# Reading a nanobody interface with a DUF5615 protein

The target, a DUF5615 domain-containing protein from candidate-phylum bacteria: MKAIEMKFLLDENVAKSVAQGLREADFTVFHILDIGLVGATDEKVFAFAREKKLIIITHDKDFSNLIRFPLRKHYGVIILRLSNQTPPNVIFYLRRFLAARKNIKSKLVILSEGGARIIT

The starting binder, a nanobody (VHH): QVQLQESGGGLVQAGGSLRLSCAASGTLFSIFRAGWYRQAPGKERELVAGITSGGSTKYADSVKGRFTISRDNAKNTVYLQMNSLKPEDTAVYYCAVGPKDGRDTPDYYLYWGQGTQVTVSS

Backbone model:
Amino acid sequence: MKAIEMKFLLDENVAKSVAQGLREADFTVFHILDIGLVGATDEKVFAFAREKKLIIITHDKDFSNLIRFPLRKHYGVIILRLSNQTPPNVIFYLRRFLAARKNIKSKLVILSEGGARIIT
Amino acid sequence: QVQLQESGGGLVQAGGSLRLSCAASGTLFSIFRAGWYRQAPGKERELVAGITSGGSTKYADSVKGRFTISRDNAKNTVYLQMNSLKPEDTAVYYCAVGPKDGRDTPDYYLYWGQGTQVTVSS
Repeated sequence: MKAIEMKFLLDENVAKSVAQGLREADFTVFHILDIGLVGATDEKVFAFAREKKLIIITHDKDFSNLIRFPLRKHYGVIILRLSNQTPPNVIFYLRRFLAARKNIKSKLVILSEGGARIIT
Repeated sequence: QVQLQESGGGLVQAGGSLRLSCAASGTLFSIFRAGWYRQAPGKERELVAGITSGGSTKYADSVKGRFTISRDNAKNTVYLQMNSLKPEDTAVYYCAVGPKDGRDTPDYYLYWGQGTQVTVSS
């Protein structure tokens, strides 16, 4: 049985080079700027990610709002709270976090250099 | 939100020709790569032809020399000209688009049409 493949949607505040770095690790990755969703509201991005079964990666803390973005209605949300926000650093910590995981469905992940806080 | 609508399918005798069209709405088609996939009963969906945003094309070996993919960005439309049709070309044909920097695998095509039936009789 094939393991469920994690697929990602990078919010417009995440550098496009992060998408490329994750693709080099064989993840399926989309960026808001490349899929016709430029200027979409957070709610529209969330609904799209839910429909396409995509994990959202963003710097925007607003996606941690559990009333607007209920856990049971998504396939994962990763909020980047790195002190060094350069794309190489973002790529490094994302790849490290993802290396040991099969999915993060219905989990809100707050990712920092010190580790991940996972809200279920 | 992108919506895709295929047309031009139908019944044709072997050796005949069909031209499929796929019209896109809700976005600028020119920023996407596009492809035609097909799925015969009991088989997996397979790429037939792809075209990049810049116009470069690729084809499945089974259709090279017989099929031509093209695009008209002013009309937000992609075409598949199918010549010298064979019974094994019988399938539902799907138009799909994805980001230009994506791979030519189904996982990178985010928007799909509903499909149009092509039936080639002997």

Residues are numbered sequentially along each chain, without an antibody numbering scheme. The structures and binding changes described here are all computed, not measured.

The target site spans helices and strands. Its F30, I35 and F48 offer a hydrophobic surface, bordered by charged residues including K7, R23, D34 and K52. The nanobody engages it mostly through CDR3, its third binding loop. Binder residues P99, Y108, L110 and Y111 cover the hydrophobic surface, while D101, R103 and D107 form salt bridges. From CDR1, F32 rests against target I35.

Each variant makes one or more swaps in the running best, initially the starting nanobody, and is compared with it. Swaps carry forward only when the variant improves on it.

## CDR3 beside target R23 and D34

The swap D101N weakens predicted binding. Binder D101 forms a salt bridge with target R23 but also sits near the like-charged target D34. Neutral asparagine removes both attraction and repulsion, and the attraction may matter more here. The model cannot place this variant reliably, so its new contacts are unknown.

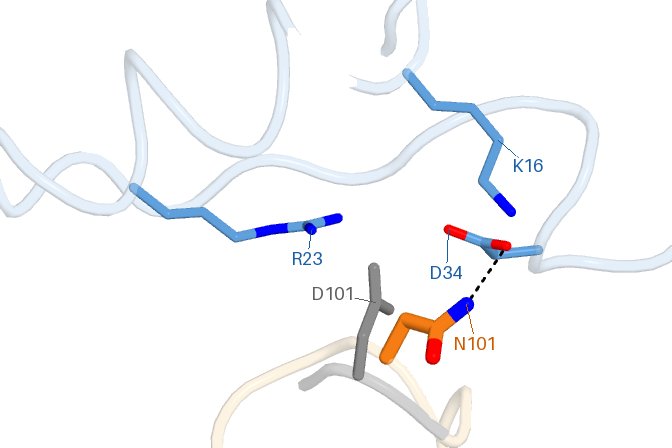
D101N beside target K16, R23 and D34, with the old side chain in gray, the new one in orange and target residues in blue. Throughout, dashed lines are the polar contacts of just the one model drawn; the text counts only contacts that most of the models share.

With P99R, predicted binding is much weaker. Binder P99 lies against target F30 and D34. Arginine could in principle pair with D34, but no dependable arrangement emerges, perhaps because a long, charged side chain fits poorly beside the F30 ring.

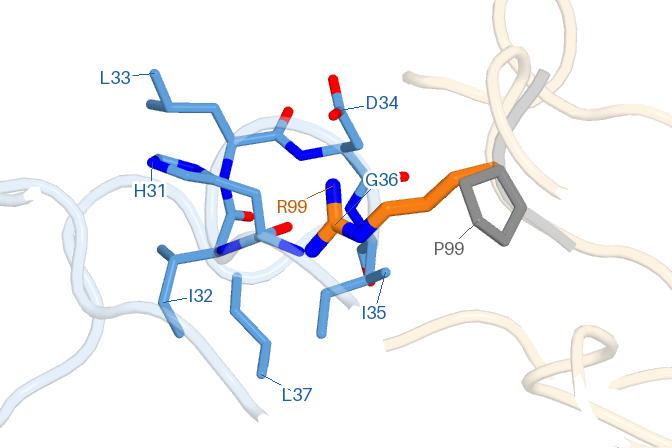
P99R laid onto the earlier design's pose, with target residues H31 through L37.

## Around target F30, I35 and F48

Together, F32I and Y111F give weaker predicted binding. Binder F32 leans on target I35, whereas isoleucine only grazes target D34. At binder position 111, phenylalanine keeps the contact with target F48 but lacks the hydroxyl, and the hydrogen bond to the I35 backbone disappears. Either loss could be responsible.

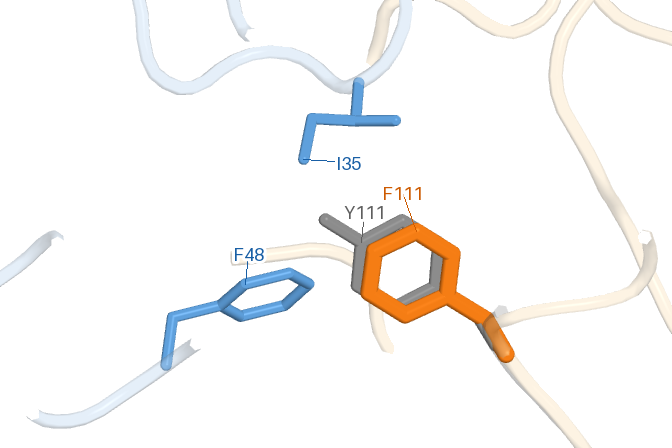
Y111F with target I35 and F48.

The pair Y108V and L110Y makes predicted binding much weaker. Binder Y108 covers target T28 and F30 and hydrogen-bonds to the backbone of F27 and V29, while binder L110 nestles against target F30 and I35. The variant's placement is uncertain. Valine lacks tyrosine's reach and hydroxyl, and a ring at 110 may crowd the surface, but these effects cannot be separated.

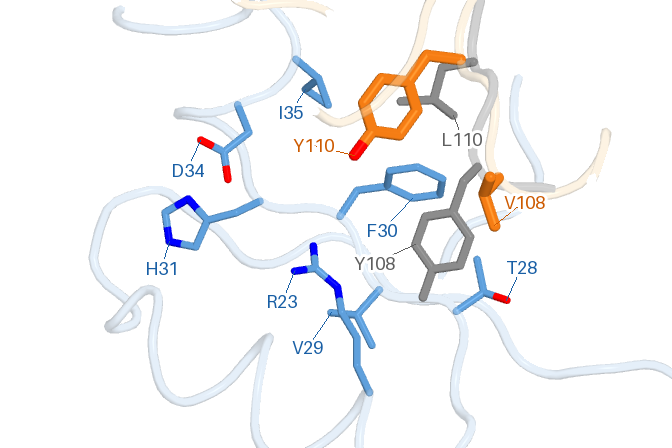
Y108V and L110Y laid onto the earlier design's pose, among target residues including T28, V29, F30 and I35.

On its own, F32Y weakens predicted binding. It adds just a hydroxyl to the binder ring that meets target I35. A polar group may be unwelcome beside that hydrocarbon side chain, though there is no trustworthy structure to confirm it.

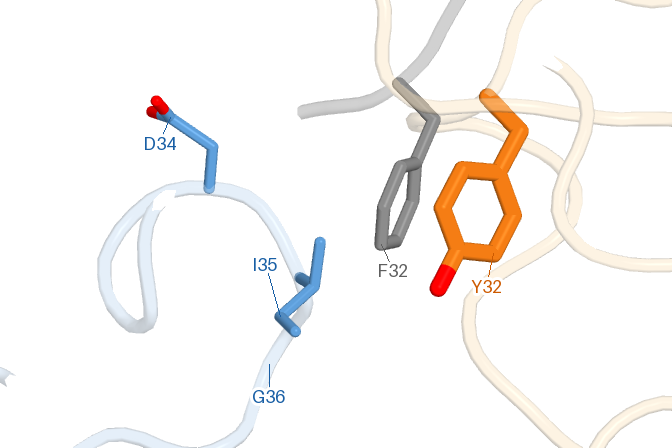
F32Y with target D34, I35 and G36.

Combining P99I with Y111W strengthens predicted binding, and this variant becomes the running best. Binder I99 keeps proline's contacts with target F30 and D34. Binder W111 gives up tyrosine's hydrogen bond and lies against target I35 and F48. Larger nonpolar side chains plausibly cover this surface better, although neither swap can be credited alone. Elsewhere, binder D101 switches its salt bridge from target R23 to K16, and binder L110 trades target I35 for F48.

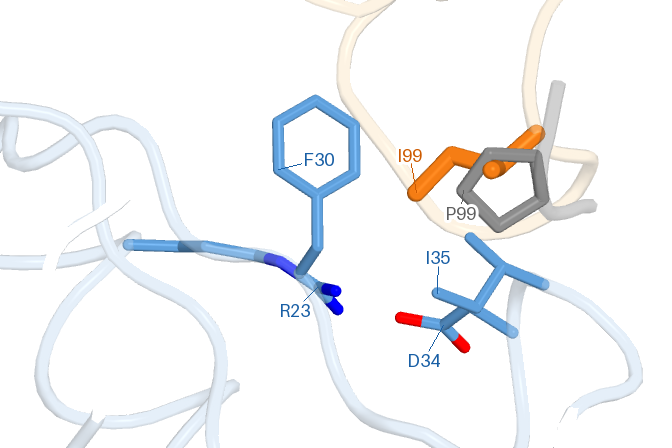
P99I with target R23, F30, D34 and I35.

## The edge at target K16 and D34

Predicted binding with K58N and D101N is much weaker. Binder position 58, in CDR2, has no lasting contact with the target before or after. At 101, the salt bridge to target K16 gives way to glancing contact with K16, R23 and D34. Binder Q1 also loses its hydrogen bond to target E51, and binder R103 and Y108 lose contacts with target R23, suggesting a wider loosening.

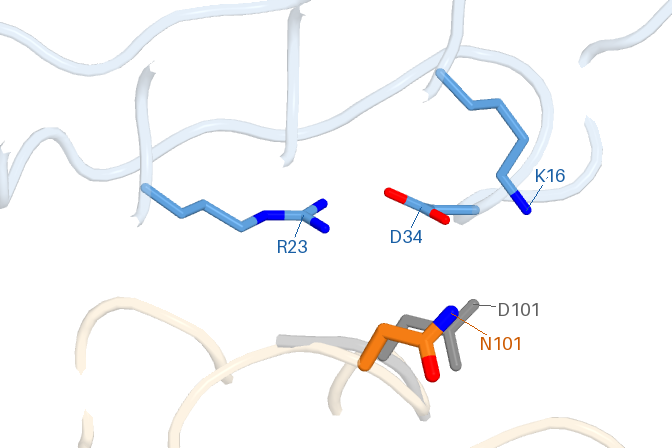
D101N with target K16, R23 and D34.

The variant carrying F32R and I99T is predicted to bind much more weakly. In the running best, binder F32 only brushes target D34, while binder I99 sits against F30 and D34. Both swaps put polar groups near the hydrophobic surface, a possible cause, but the model settles on no reliable complex.

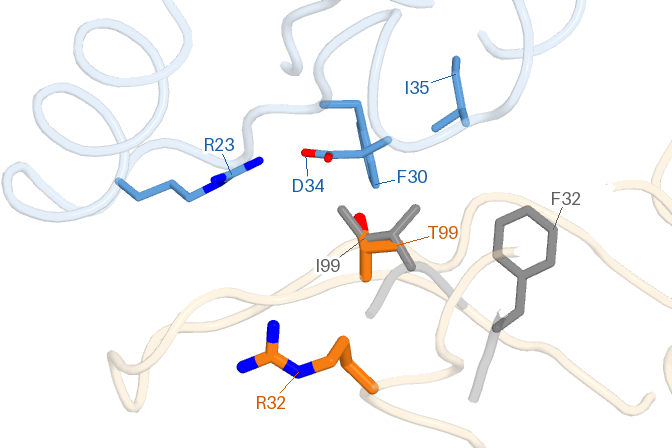
F32R and I99T with target R23, F30, D34 and I35.

## CDR3 across the site

Swapping in Y108F and L110I leaves predicted binding much weaker. Binder F108 still meets target R23 and T28, but loses F30 and the hydrogen bonds to the backbone of F27 and V29. Binder I110 keeps leucine's contacts with target F30, F48 and K52. This points toward the missing tyrosine hydroxyl, although isoleucine's different branching could also contribute.

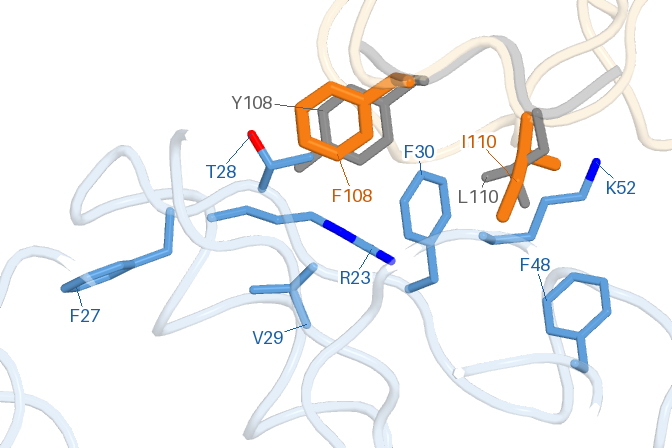
Y108F and L110I with target R23, F27 through F30, F48 and K52.

With K100N and D101N, predicted binding is stronger, and both swaps join the running best. Binder position 100 makes no persistent target contact in either form. Binder N101 gives up the salt bridge to target K16 and hydrogen-bonds to D34, which aspartate would repel. Binder L28 gains contact with target G36, while binder L110 leaves F48.

D101N has now appeared in two weaker variants and a stronger one, so relief of repulsion is not a sufficient explanation. Its value probably depends on the surrounding loop, or the gain may come from K100N.

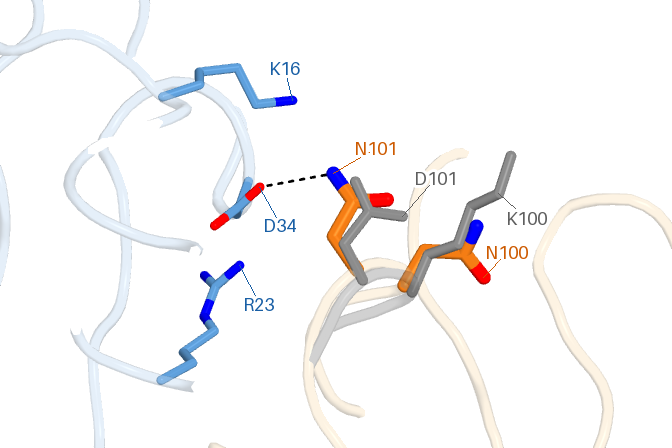
K100N and D101N with target K16, R23 and D34.

Introducing D107Y and Y108G sharply weakens predicted binding. Binder D107 forms a salt bridge with target K7, despite lying near the like-charged E5. Tyrosine removes that charge, while glycine at 108 removes the side chain spanning target R23, T28 and F30 and may loosen the loop. The new contacts cannot be assigned with confidence.

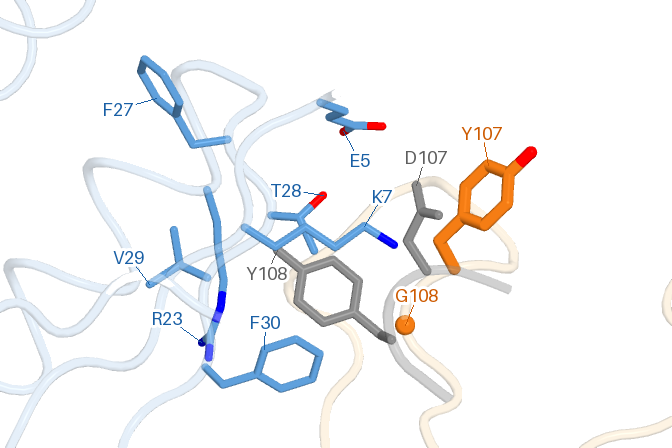
D107Y and Y108G laid onto the earlier design's pose, with target E5, K7, R23 and F27 through F30.

R103D paired with L110I gives much weaker predicted binding. Binder R103 hydrogen-bonds to the backbone of target R23 and forms a salt bridge with D26, so an aspartate there may be repelled. Binder L110, which meets target F30 and K52, changes shape at the same time. Without a dependable structure, the cause stays open.

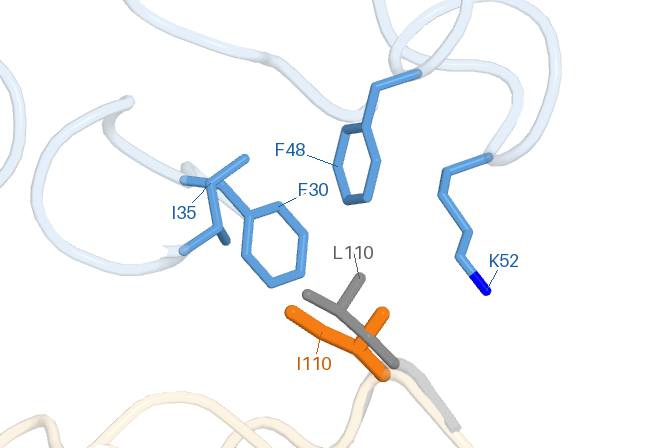
L110I laid onto the earlier design's pose, with target F30, I35, F48 and K52.

For D107G with L110M, predicted binding is again much weaker. Glycine cannot keep the salt bridge to target K7, and flexible methionine may sit less snugly than leucine against target F30 and K52. Both explanations are tentative, since the variant's position on the target is unresolved.

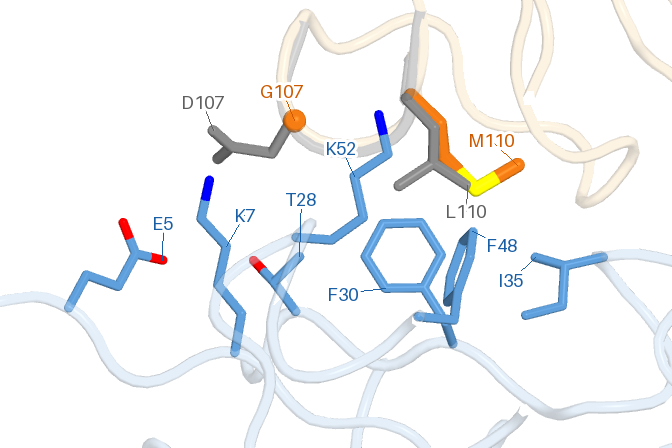
D107G and L110M laid onto the earlier design's pose, among target residues including E5, K7, F30 and K52.

## The rim at target R23 and I35

The single swap R103P strengthens predicted binding and enters the running best. Binder P103 rests against target R23, replacing arginine's hydrogen bond to that residue's backbone and its salt bridge to D26. Binder L110 regains target F48, while binder L28 and N101 lose their respective contacts with target G36 and D34. Proline restricts the backbone and may hold CDR3 in a favorable shape, outweighing the lost polar contacts.

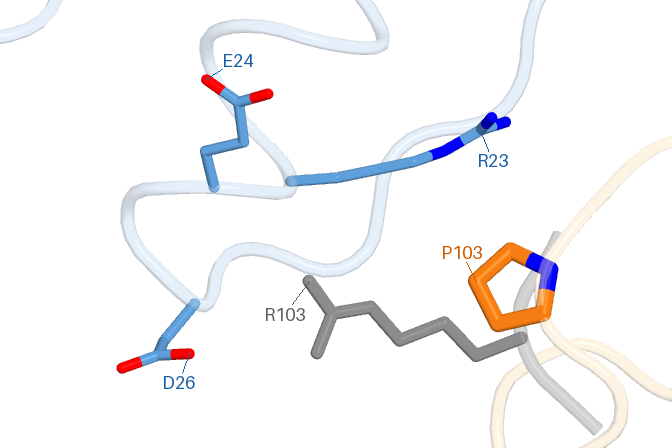
R103P with target R23, E24 and D26.

After F32S, predicted binding is weaker. Binder F32 lies against target I35, whereas the small, polar serine makes no consistent contact. Binder Q1 gains a hydrogen bond to target E51, apparently too little to make up for the ring.

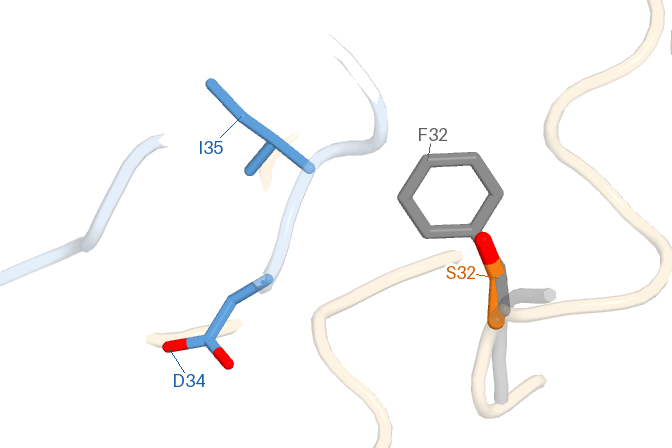
F32S with target D34 and I35.

## The whole interface

The overall best design carries P99I, K100N, D101N, R103P and Y111W. Its predicted binding is much stronger than that of the starting nanobody, and its interface is modelled with confidence.

Its sequence: QVQLQESGGGLVQAGGSLRLSCAASGTLFSIFRAGWYRQAPGKERELVAGITSGGSTKYADSVKGRFTISRDNAKNTVYLQMNSLKPEDTAVYYCAVGINNGPDTPDYYLWWGQGTQVTVSS

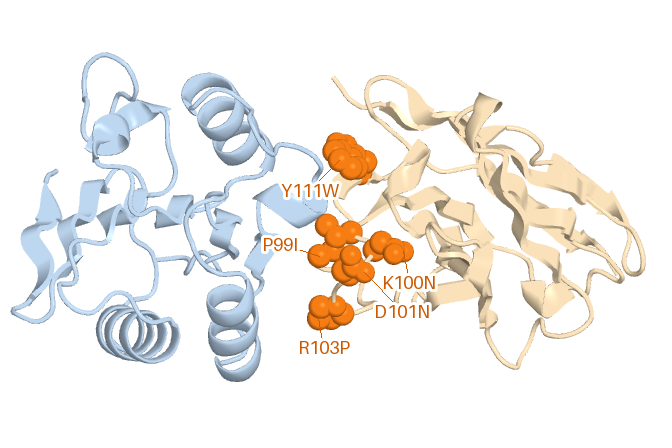
The final complex, with the target in pale blue, the binder in pale orange and side chains that differ from the start as orange spheres.

The predictions favor a binder that covers target F30, I35 and F48 with well-fitting nonpolar side chains. That means phenylalanine at binder position 32, isoleucine at 99 and leucine at 110, whose backbone also hydrogen-bonds to target K52. Tryptophan suits 111, where it ends up against K52. Tyrosine at 108 combines ring contacts with hydrogen bonds to target R23 and the backbone of F27 and V29, and aspartate at 107 pairs with target K7. Apart from position 32, these preferences rest mostly on paired swaps.

At the rim, the predictions favor proline at binder position 103, and asparagine at 101 only in the context that includes N100, so some salt bridges can be traded away. They disfavor smaller or more polar residues at 32 and arginine at 99, as well as every tested variant that replaces D107, Y108 or L110.